Nanobody design against a Spo0A C-terminal domain protein

The starting design is a nanobody (VHH) that sets all three CDR loops against a mostly helical surface of its target, a sporulation initiation factor Spo0A C-terminal domain-containing protein from Fournierella sp. Each chain is numbered sequentially, without an antibody numbering scheme. All structures and binding outcomes here come from computation, and none has been measured.

Target: MNIEREIFEELNRLGVPANLRGRDYIETAIELLMNVPGMGQQITRKLYPSVAKQYDTTPNRAERAIRHAVEVSWERGDPDTLRAYFGHTVRPTIKPTNSEYLCMVARRLAMRIDEGEG

Starting design: QVQLQESGGGLVQPGGSLRLSCAASGRISSVALMGWFRQAPGKGREFVASIISLIGSTDYTDSVKGRFTISRDNAKNTMYLQMNNLKPEDTATYYCARGVGGYLGLRGGIPSHWGQGTQVTVSS

Backbone model:
């Protein structure tokens, strides 16, 4: 399984346009969340600075670009996909936070990989 | 899919050093979990070391800490294992590997992509 390809395909289903600056940031953020234990508890202190380092930007700009991409996803994403990710823990009218969005997508992908590896 | 090729193995006396290389056929993300495993004759493959280069995160099995150093050169698309103060118990076929979803050896899973291996023999 190619994890970068799986992240790419899920973000397409979630409605994150490939040309947004935040798209690359979210891809990197999700892979870090999947690969680094405890990163979900350190979004502001570690995740945003790491994304910012990769893309030569600031943590605040990384956060804002991700927030915009999450908003676009929430407004334009496939309704069935959004329900599968957020339907039981987030009300349909309430956009998830960056942390909730990123961590839920990372967790679901990690679970899919565990199931595929048997 | 990216192919991995190990090199740098050989025969060395106890206390000696070797540097293993793992060349990838295509680009591997700086946030990917990469690592080394080894397999002695008649035994299963065991985790040796791992790295995520963007954040400088490394991990080592206890028996190699302080003696082995994993590193990665993203420009050359190559990962390295510097092995110092080699011991007979380090004798094994060494494999480089890429983790799937961050589970390279961390939960006992077997990585989905391996090289063909390079032999390291430490003997008098």
């Amino acid at each position: 399984m190619n994890i970068e390809r799986e992240i790419f395909e899920e973000l397409n289903r979630l409605g994150v346009p490939a040309n947004l600056r935040g798209r690359d940031y979210i891809e990197t953020a999700i892979e870090l969340l999947m690969n680094v234990p405890g990163m979900g508890q350190q979004i502001t202190r570690k995740l945003y600075p790491s994304v910012a380092k990769q893309y030569d930007t600031t943590p605040n700009r990384a956060e804002r670009a991700i927030r915009h991409a999450v908003e676009v996803s929430w407004e334009r994403g496939d309704p069935d996909t959004l329900r599968a990710y957020f339907g039981h823990t987030v009300r349909p009218t309430i956009k998830p936070t960056n942390s909730e969005y990123l961590c839920m997508v990372a967790r679901r992908l990690a679970m899919r990989i565990d199931e595929g590896e048997g | 899919q990216v192919q991995l090729q190990e090199s740098g193995g050989g025969l060395v006396q106890p206390g000696g050093s070797l540097r293993l290389s793992c060349a990838a056929s295509g680009r591997i993300s700086s946030v990917a979990l990469m690592g080394w495993f080894r397999q002695a004759p008649g035994k299963g493959r065991e985790f040796v070391a791992s790295i995520i280069s963007l954040i400088g995160s490394t991990d080592y099995t206890d028996s190699v800490k302080g003696r082995f150093t994993i590193s990665r050169d993203n420009a050359k698309n190559t990962m390295y294992l510097q092995m110092n103060n080699l011991k007979p118990e380090d004798t094994a076929t060494y494999y480089c590997a890429r983790g799937v979803g961050g589970y390279l050896g961390l939960r006992g899973g077997i990585p989905s992509h391996w090289g063909q291996g390079t032999q390291v023999t430490v003997s008098s």

In CDR1, S29 rests against target E4, S30 hydrogen-bonds to target Q54, and V31 lies on target E31 and L32 while its backbone bonds to target N35. In CDR2, I52 meets target N35, I55 meets target L32, and L54 lies along target K53 and Q54, with a backbone hydrogen bond to K53. In CDR3, R98 forms a salt bridge with target E4, V100 and Y103 sit against target I113 and A110 respectively, and the G102 backbone bonds to target N35.

The first candidate combines L54M in CDR2 with S112P in CDR3, and it underperforms in silico. The binder's L54 lies against target K53 and Q54, whereas its S112 only brushes target M1. The variant cannot be placed reliably, so there are no new contacts to read. Flexible methionine may fit less snugly than leucine, or proline may distort CDR3.

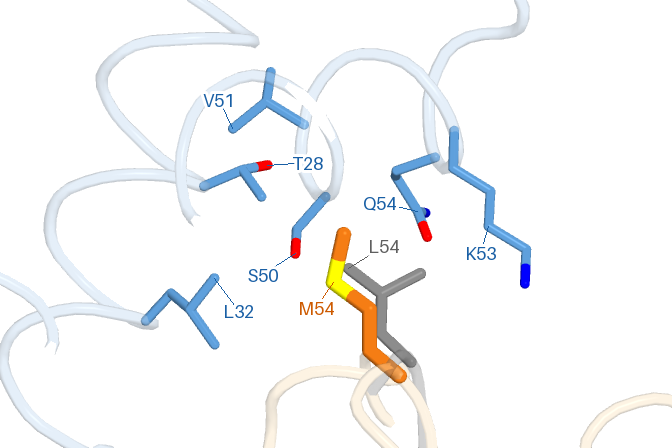
L54M beside target L32, S50, K53 and Q54, with the old side chain in gray, the new one in orange and target residues in blue. Here and below, any dashes link polar atoms that lie close in one sampled model; the text counts only contacts that most of the models share.

With L54P in CDR2 and G101L in CDR3, predicted affinity is far lower. Again no dependable binding mode emerges. Proline has a constrained backbone and less reach than leucine, which could disturb the contacts with target K53 and Q54. The binder's G101 sits just off target I3, M34, N35 and I113, where a leucine may crowd the interface.

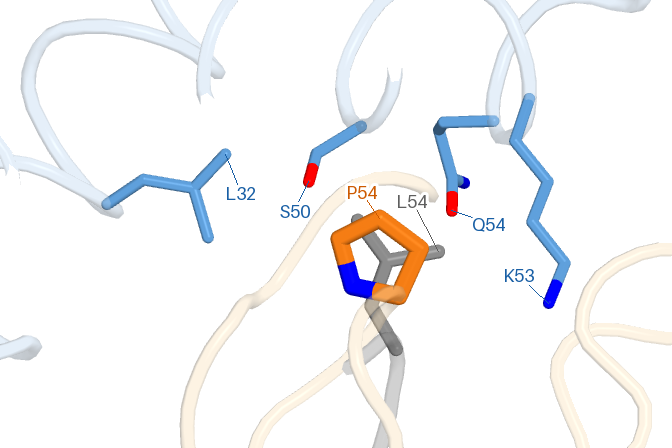
L54P with target L32, S50, K53 and Q54.

Pairing V100G with I110R, both in CDR3, greatly improves the modelled interface. Glycine gives up valine's close contact with target I113, but the arginine hydrogen-bonds to the backbone of target E117, which isoleucine only grazed. Elsewhere, the binder's R98 gains a salt bridge to target E31, and its Y103 gains contact with target M111 and a backbone hydrogen bond to target D114. A positive charge suits this acidic patch, and glycine may let the loop settle, though their shares cannot be separated. Both changes are carried forward as the best design so far.

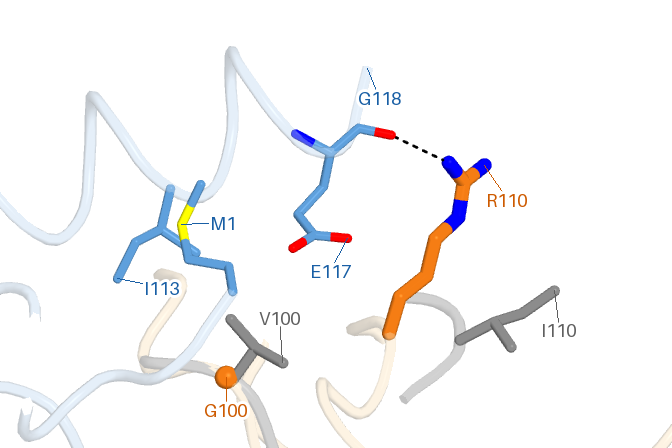
V100G and I110R with target M1, I113, E117 and G118.

The candidate with I52V in CDR2 and P111A in CDR3 outperforms the best design so far in silico. Isoleucine lay against target N35, while the shorter valine meets the hydrophobic target V36. Binder position 111 makes no lasting contact in either form, so any effect there is probably through loop shape. The binder's R98 loses its bridge to target E31, and its Y103 leaves target A110 and M111, so the contacts explain the gain only partly. Both changes are kept.

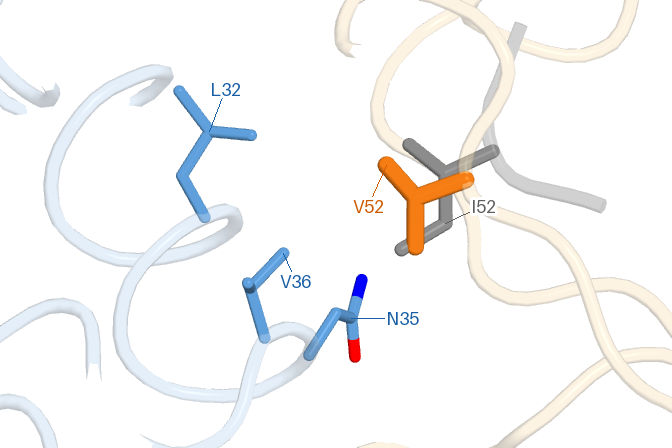
I52V with target L32, N35 and V36.

G101P with R110I, both in CDR3, is predicted to destabilize the complex. Proline presses against target I113, and isoleucine still touches target E117, but the arginine's salt bridges to target D114 and E117 are gone. The binder's Y103 picks up target P37 and loses its backbone bond to D114. The added nonpolar contact apparently does not make up for the lost polar ones, and neither change is kept.

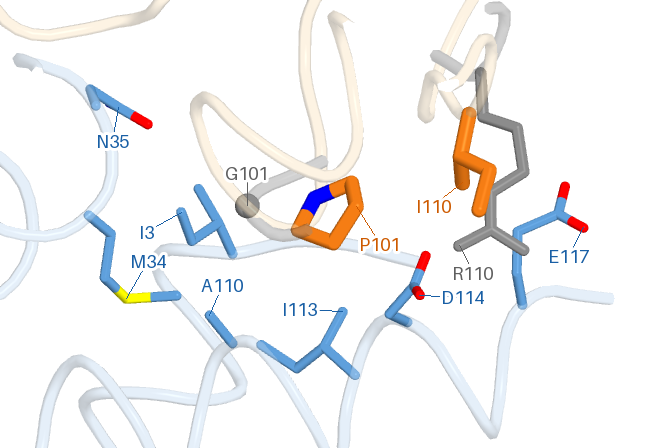
G101P and R110I with target I3, M34, N35, A110, I113, D114 and E117.

When S30T and A32N are introduced in CDR1, the modelled interface deteriorates sharply. Threonine preserves the hydrogen bond to target Q54, and asparagine bonds to target E4 and E31, where alanine only skimmed E31 and N35. The binder's L54 shifts from target Q54 toward target L32. These contacts do not explain so large a drop, although tucking a polar group against carboxylates can cost more in lost hydration than it returns. The pair is set aside.

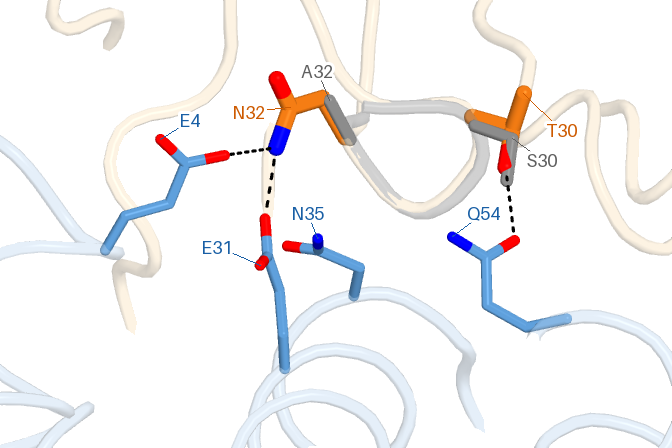
A32N and S30T with target E4, E31, N35 and Q54.

Predicted affinity is higher with I55V in CDR2 and L104E in CDR3. Valine holds the same contact with target V36 that isoleucine has in the preceding design. Leucine only brushed target D114, and the glutamate has no steady partner. The binder's L54 also loses its backbone bond to target K53, so the contacts offer no clear reason for the gain. Perhaps an exposed position is better served by a polar residue. This candidate becomes the best design so far.

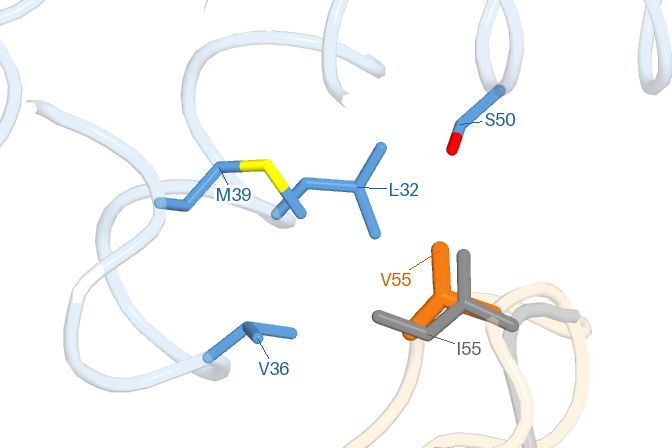
I55V with target L32, V36, M39 and S50.

V52I in CDR2 with R110T in CDR3 underperforms by a wide margin in silico. Isoleucine touches target N35 and V36 just as valine does, but the binder's V55 loses V36. Threonine, short and neutral, scarcely reaches target E117 and cannot replace the arginine's salt bridge. The binder's Y103 regains target M111. The lost charge pair and a disturbed CDR2 are both plausible causes, and the changes are dropped.

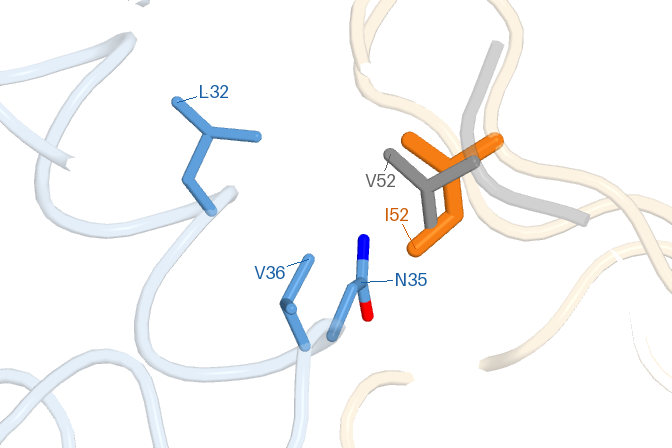
V52I with target L32, N35 and V36.

G56S in CDR2 and S112G in CDR3 leave predicted affinity essentially unchanged. Binder position 56 has no regular partner before or after, and position 112 stays at the fringe of target M1. The binder's V55 gains contact with target L32, while its R110 lies less closely against target E117. Both changed sites appear peripheral, and the best design so far stands.

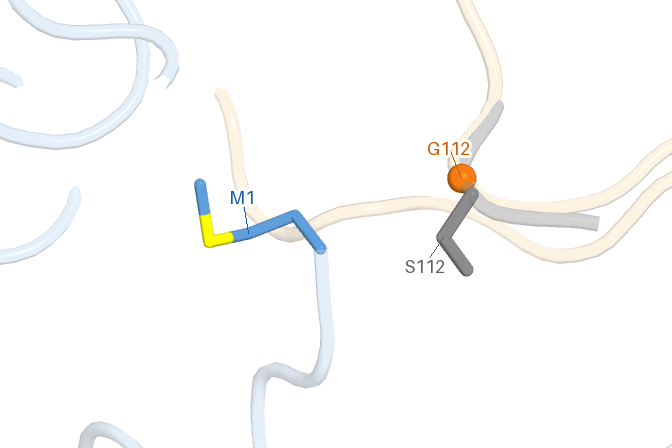
S112G with target M1.

A candidate carrying S30A in CDR1 and S112G in CDR3 performs about the same in silico as the best design so far. Alanine cannot make serine's hydrogen bond to target Q54, and glycine again just grazes target M1. The binder's L54 recovers its backbone bond to target K53, and its V55 moves from target V36 to K46. The serine's bond therefore seems dispensable, or at least readily compensated. Neither change is adopted.

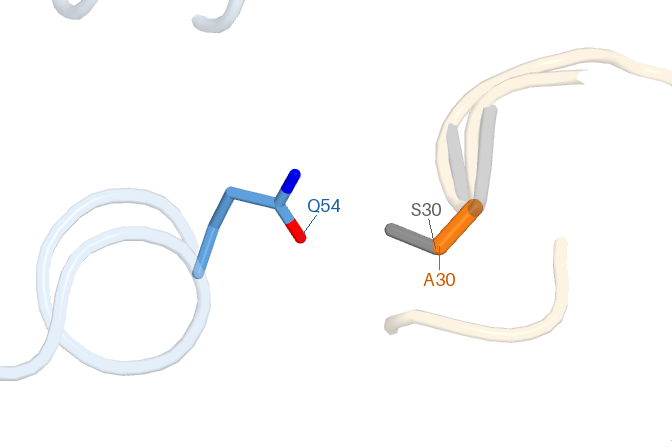
S30A with target Q54.

V52Q in CDR2 together with G101M in CDR3 is predicted to destabilize the complex severely. The model finds no trustworthy arrangement for the two proteins. Glutamine puts a longer, polar side chain where valine fits against target N35 and V36, and methionine adds bulk where glycine lies near target I3, M34 and I113. Either could spoil the fit, and both are discarded.

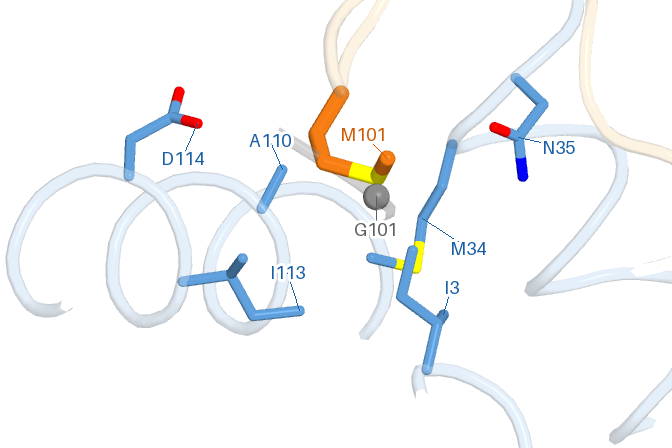
G101M with target I3, M34, N35, A110, I113 and D114.

The CDR1 changes S30E and L33F give a much lower predicted affinity. Glutamate loses serine's hydrogen bond to target Q54, while phenylalanine stays against target N35 as leucine did. The binder's Y103 trades its backbone bond to target D114 for one to target M34 and contact with N35, and its R110 loses the salt bridge to target E117. The binder's L54 regains its bond to target K53. Since the alanine variant tolerated losing the Q54 bond, added charge or bulk and the shift in CDR3 are likelier explanations. Neither change is kept.

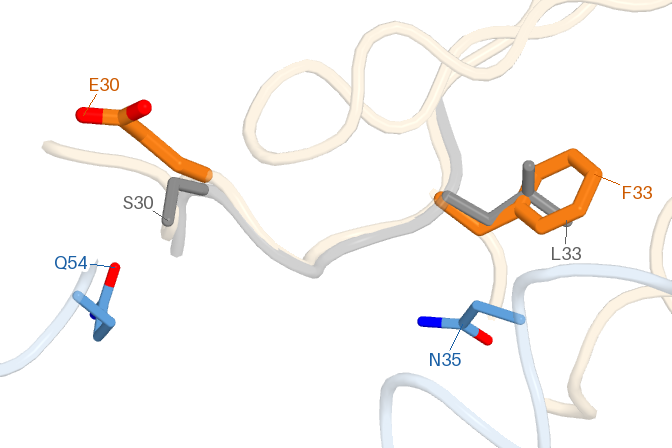
L33F and S30E with target N35 and Q54.

With V52I and L54Y, both in CDR2, the modelled interface deteriorates markedly. Isoleucine keeps target N35 but loses V36. Tyrosine retains target K53 and Q54 and adds a hydrogen bond to Q54, but gives up leucine's contact with target S50. In CDR1, S29 gains bonds to target E4 and E31, and V31 reaches target T28. The larger side chains may unseat CDR2 in a way these additions cannot offset, and the pair is not retained.

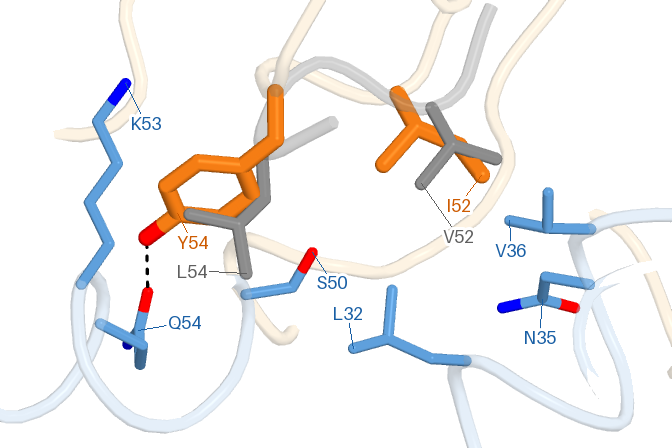
L54Y and V52I with target L32, N35, V36, S50, K53 and Q54.

Changing neighboring CDR3 glycines, G100K and G101W, lowers predicted affinity. Both glycines make only glancing contacts, whereas lysine reaches target M1 and forms a salt bridge with target E117, and tryptophan leans on target I113. However, the binder's Y103 exchanges its backbone bond to target D114 for one to target M34 and contact with target P37. Filling this space seems to displace the loop, and the glycines stay.

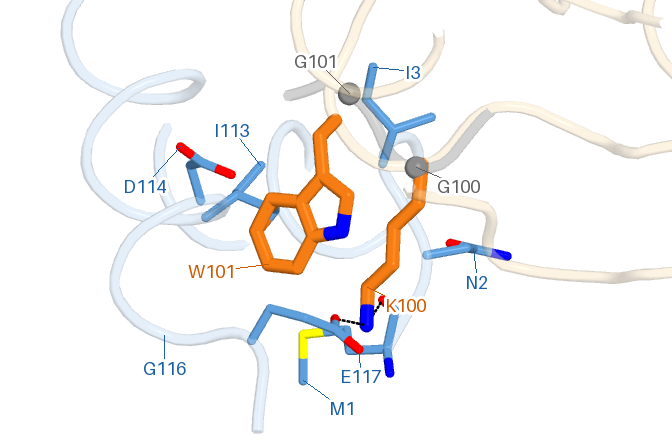
G101W and G100K with target M1, N2, I3, I113, D114, G116 and E117.

L106F with R110N, both in CDR3, underperforms in silico. Binder position 106 stays clear of the target with either residue. Asparagine comes only loosely near target D114 and E117, forfeiting the salt bridge, while the binder's L54 regains its backbone bond to target K53. The missing charge is the likeliest cause, consistent with the isoleucine and threonine variants at this position. The best design so far is unchanged.

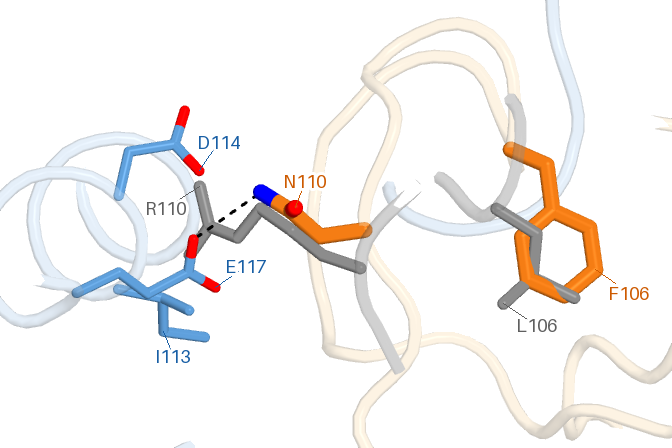
R110N and L106F with target I113, D114 and E117.

Predicted affinity falls steeply with V55L in CDR2 and G101Q in CDR3. No credible complex is obtained. Leucine may fit against target V36 less well than valine does, and glutamine again enlarges a glycine position close to target M34, N35 and I113. Both changes are left behind.

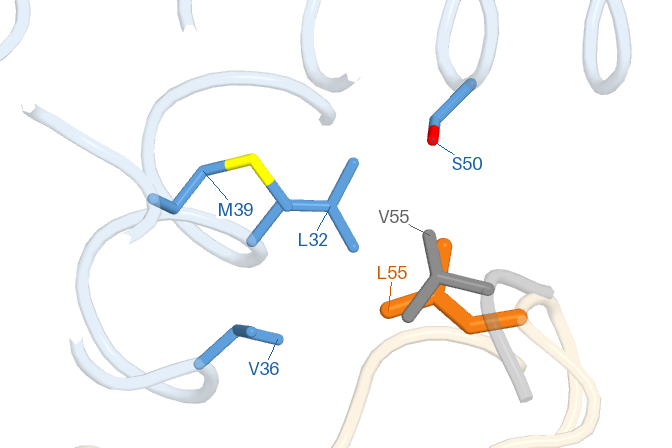
V55L with target L32, V36, M39 and S50.

The combination of S29W in CDR1 and G102E in CDR3 is predicted to be strongly destabilizing. Its placement on the target is too uncertain to yield contacts. Serine only skims target E4, and glycine lies near target A110, I113 and D114. Tryptophan may be too large, or glutamate may be crowded and repelled by nearby acidic residues. Neither is carried forward.

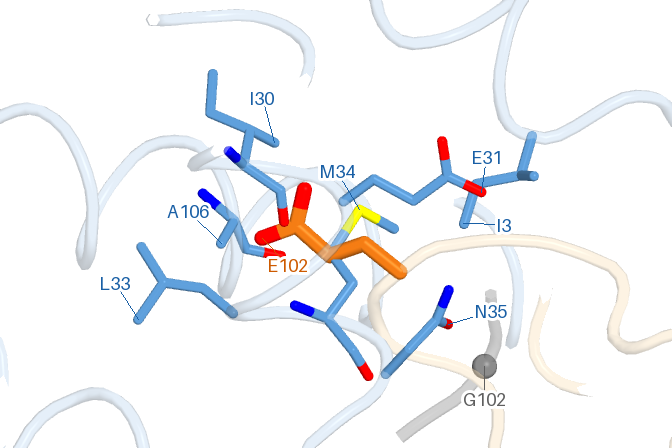
G102E laid onto the earlier design's pose, with target I3, I30, E31, L33, M34, N35 and A106.

The overall best design carries I52V, I55V, V100G, L104E, I110R and P111A. Its interface is modelled with confidence, and it far outperforms the starting design in silico.

Final design: QVQLQESGGGLVQPGGSLRLSCAASGRISSVALMGWFRQAPGKGREFVASIVSLVGSTDYTDSVKGRFTISRDNAKNTMYLQMNNLKPEDTATYYCARGGGGYEGLRGGRASHWGQGTQVTVSS

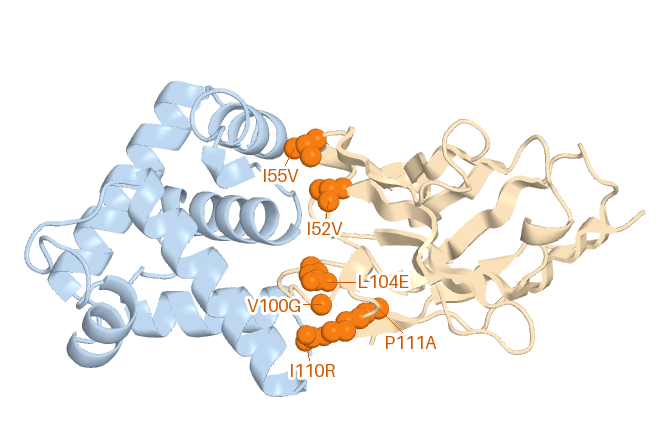
The whole final complex, with the target in pale blue, the binder in pale orange and side chains that differ from the start as orange spheres.

The predictions favor a binder that pairs long, positive side chains with the target's acidic residues: R98 with target E4, and R110 with target E117. Every candidate that replaces the latter arginine with a neutral residue fares worse. Between these anchors, the binder's Y103 backbone bonds to target D114. Elsewhere the models favor compact aliphatic residues: V31 against target E31 and L32 with its backbone bonded to N35, L33 against N35, V52 and V55 against V36, and L54 along S50, K53 and Q54. Binder S57 also meets target V36. Serine or alanine appears acceptable at binder position 30, and positions 56 and 112 seem to tolerate small residues.

The predictions disfavor larger side chains at binder positions 52 and 54, bulk or negative charge around CDR1, and replacing the glycines at 100 to 102, especially G101, where every substitution belongs to a poorer candidate. Because the changes come in pairs, these preferences are inferences from recurring patterns. New hydrogen bonds alone are a poor guide here, and the favored designs combine a close fit of small side chains with well-placed arginines.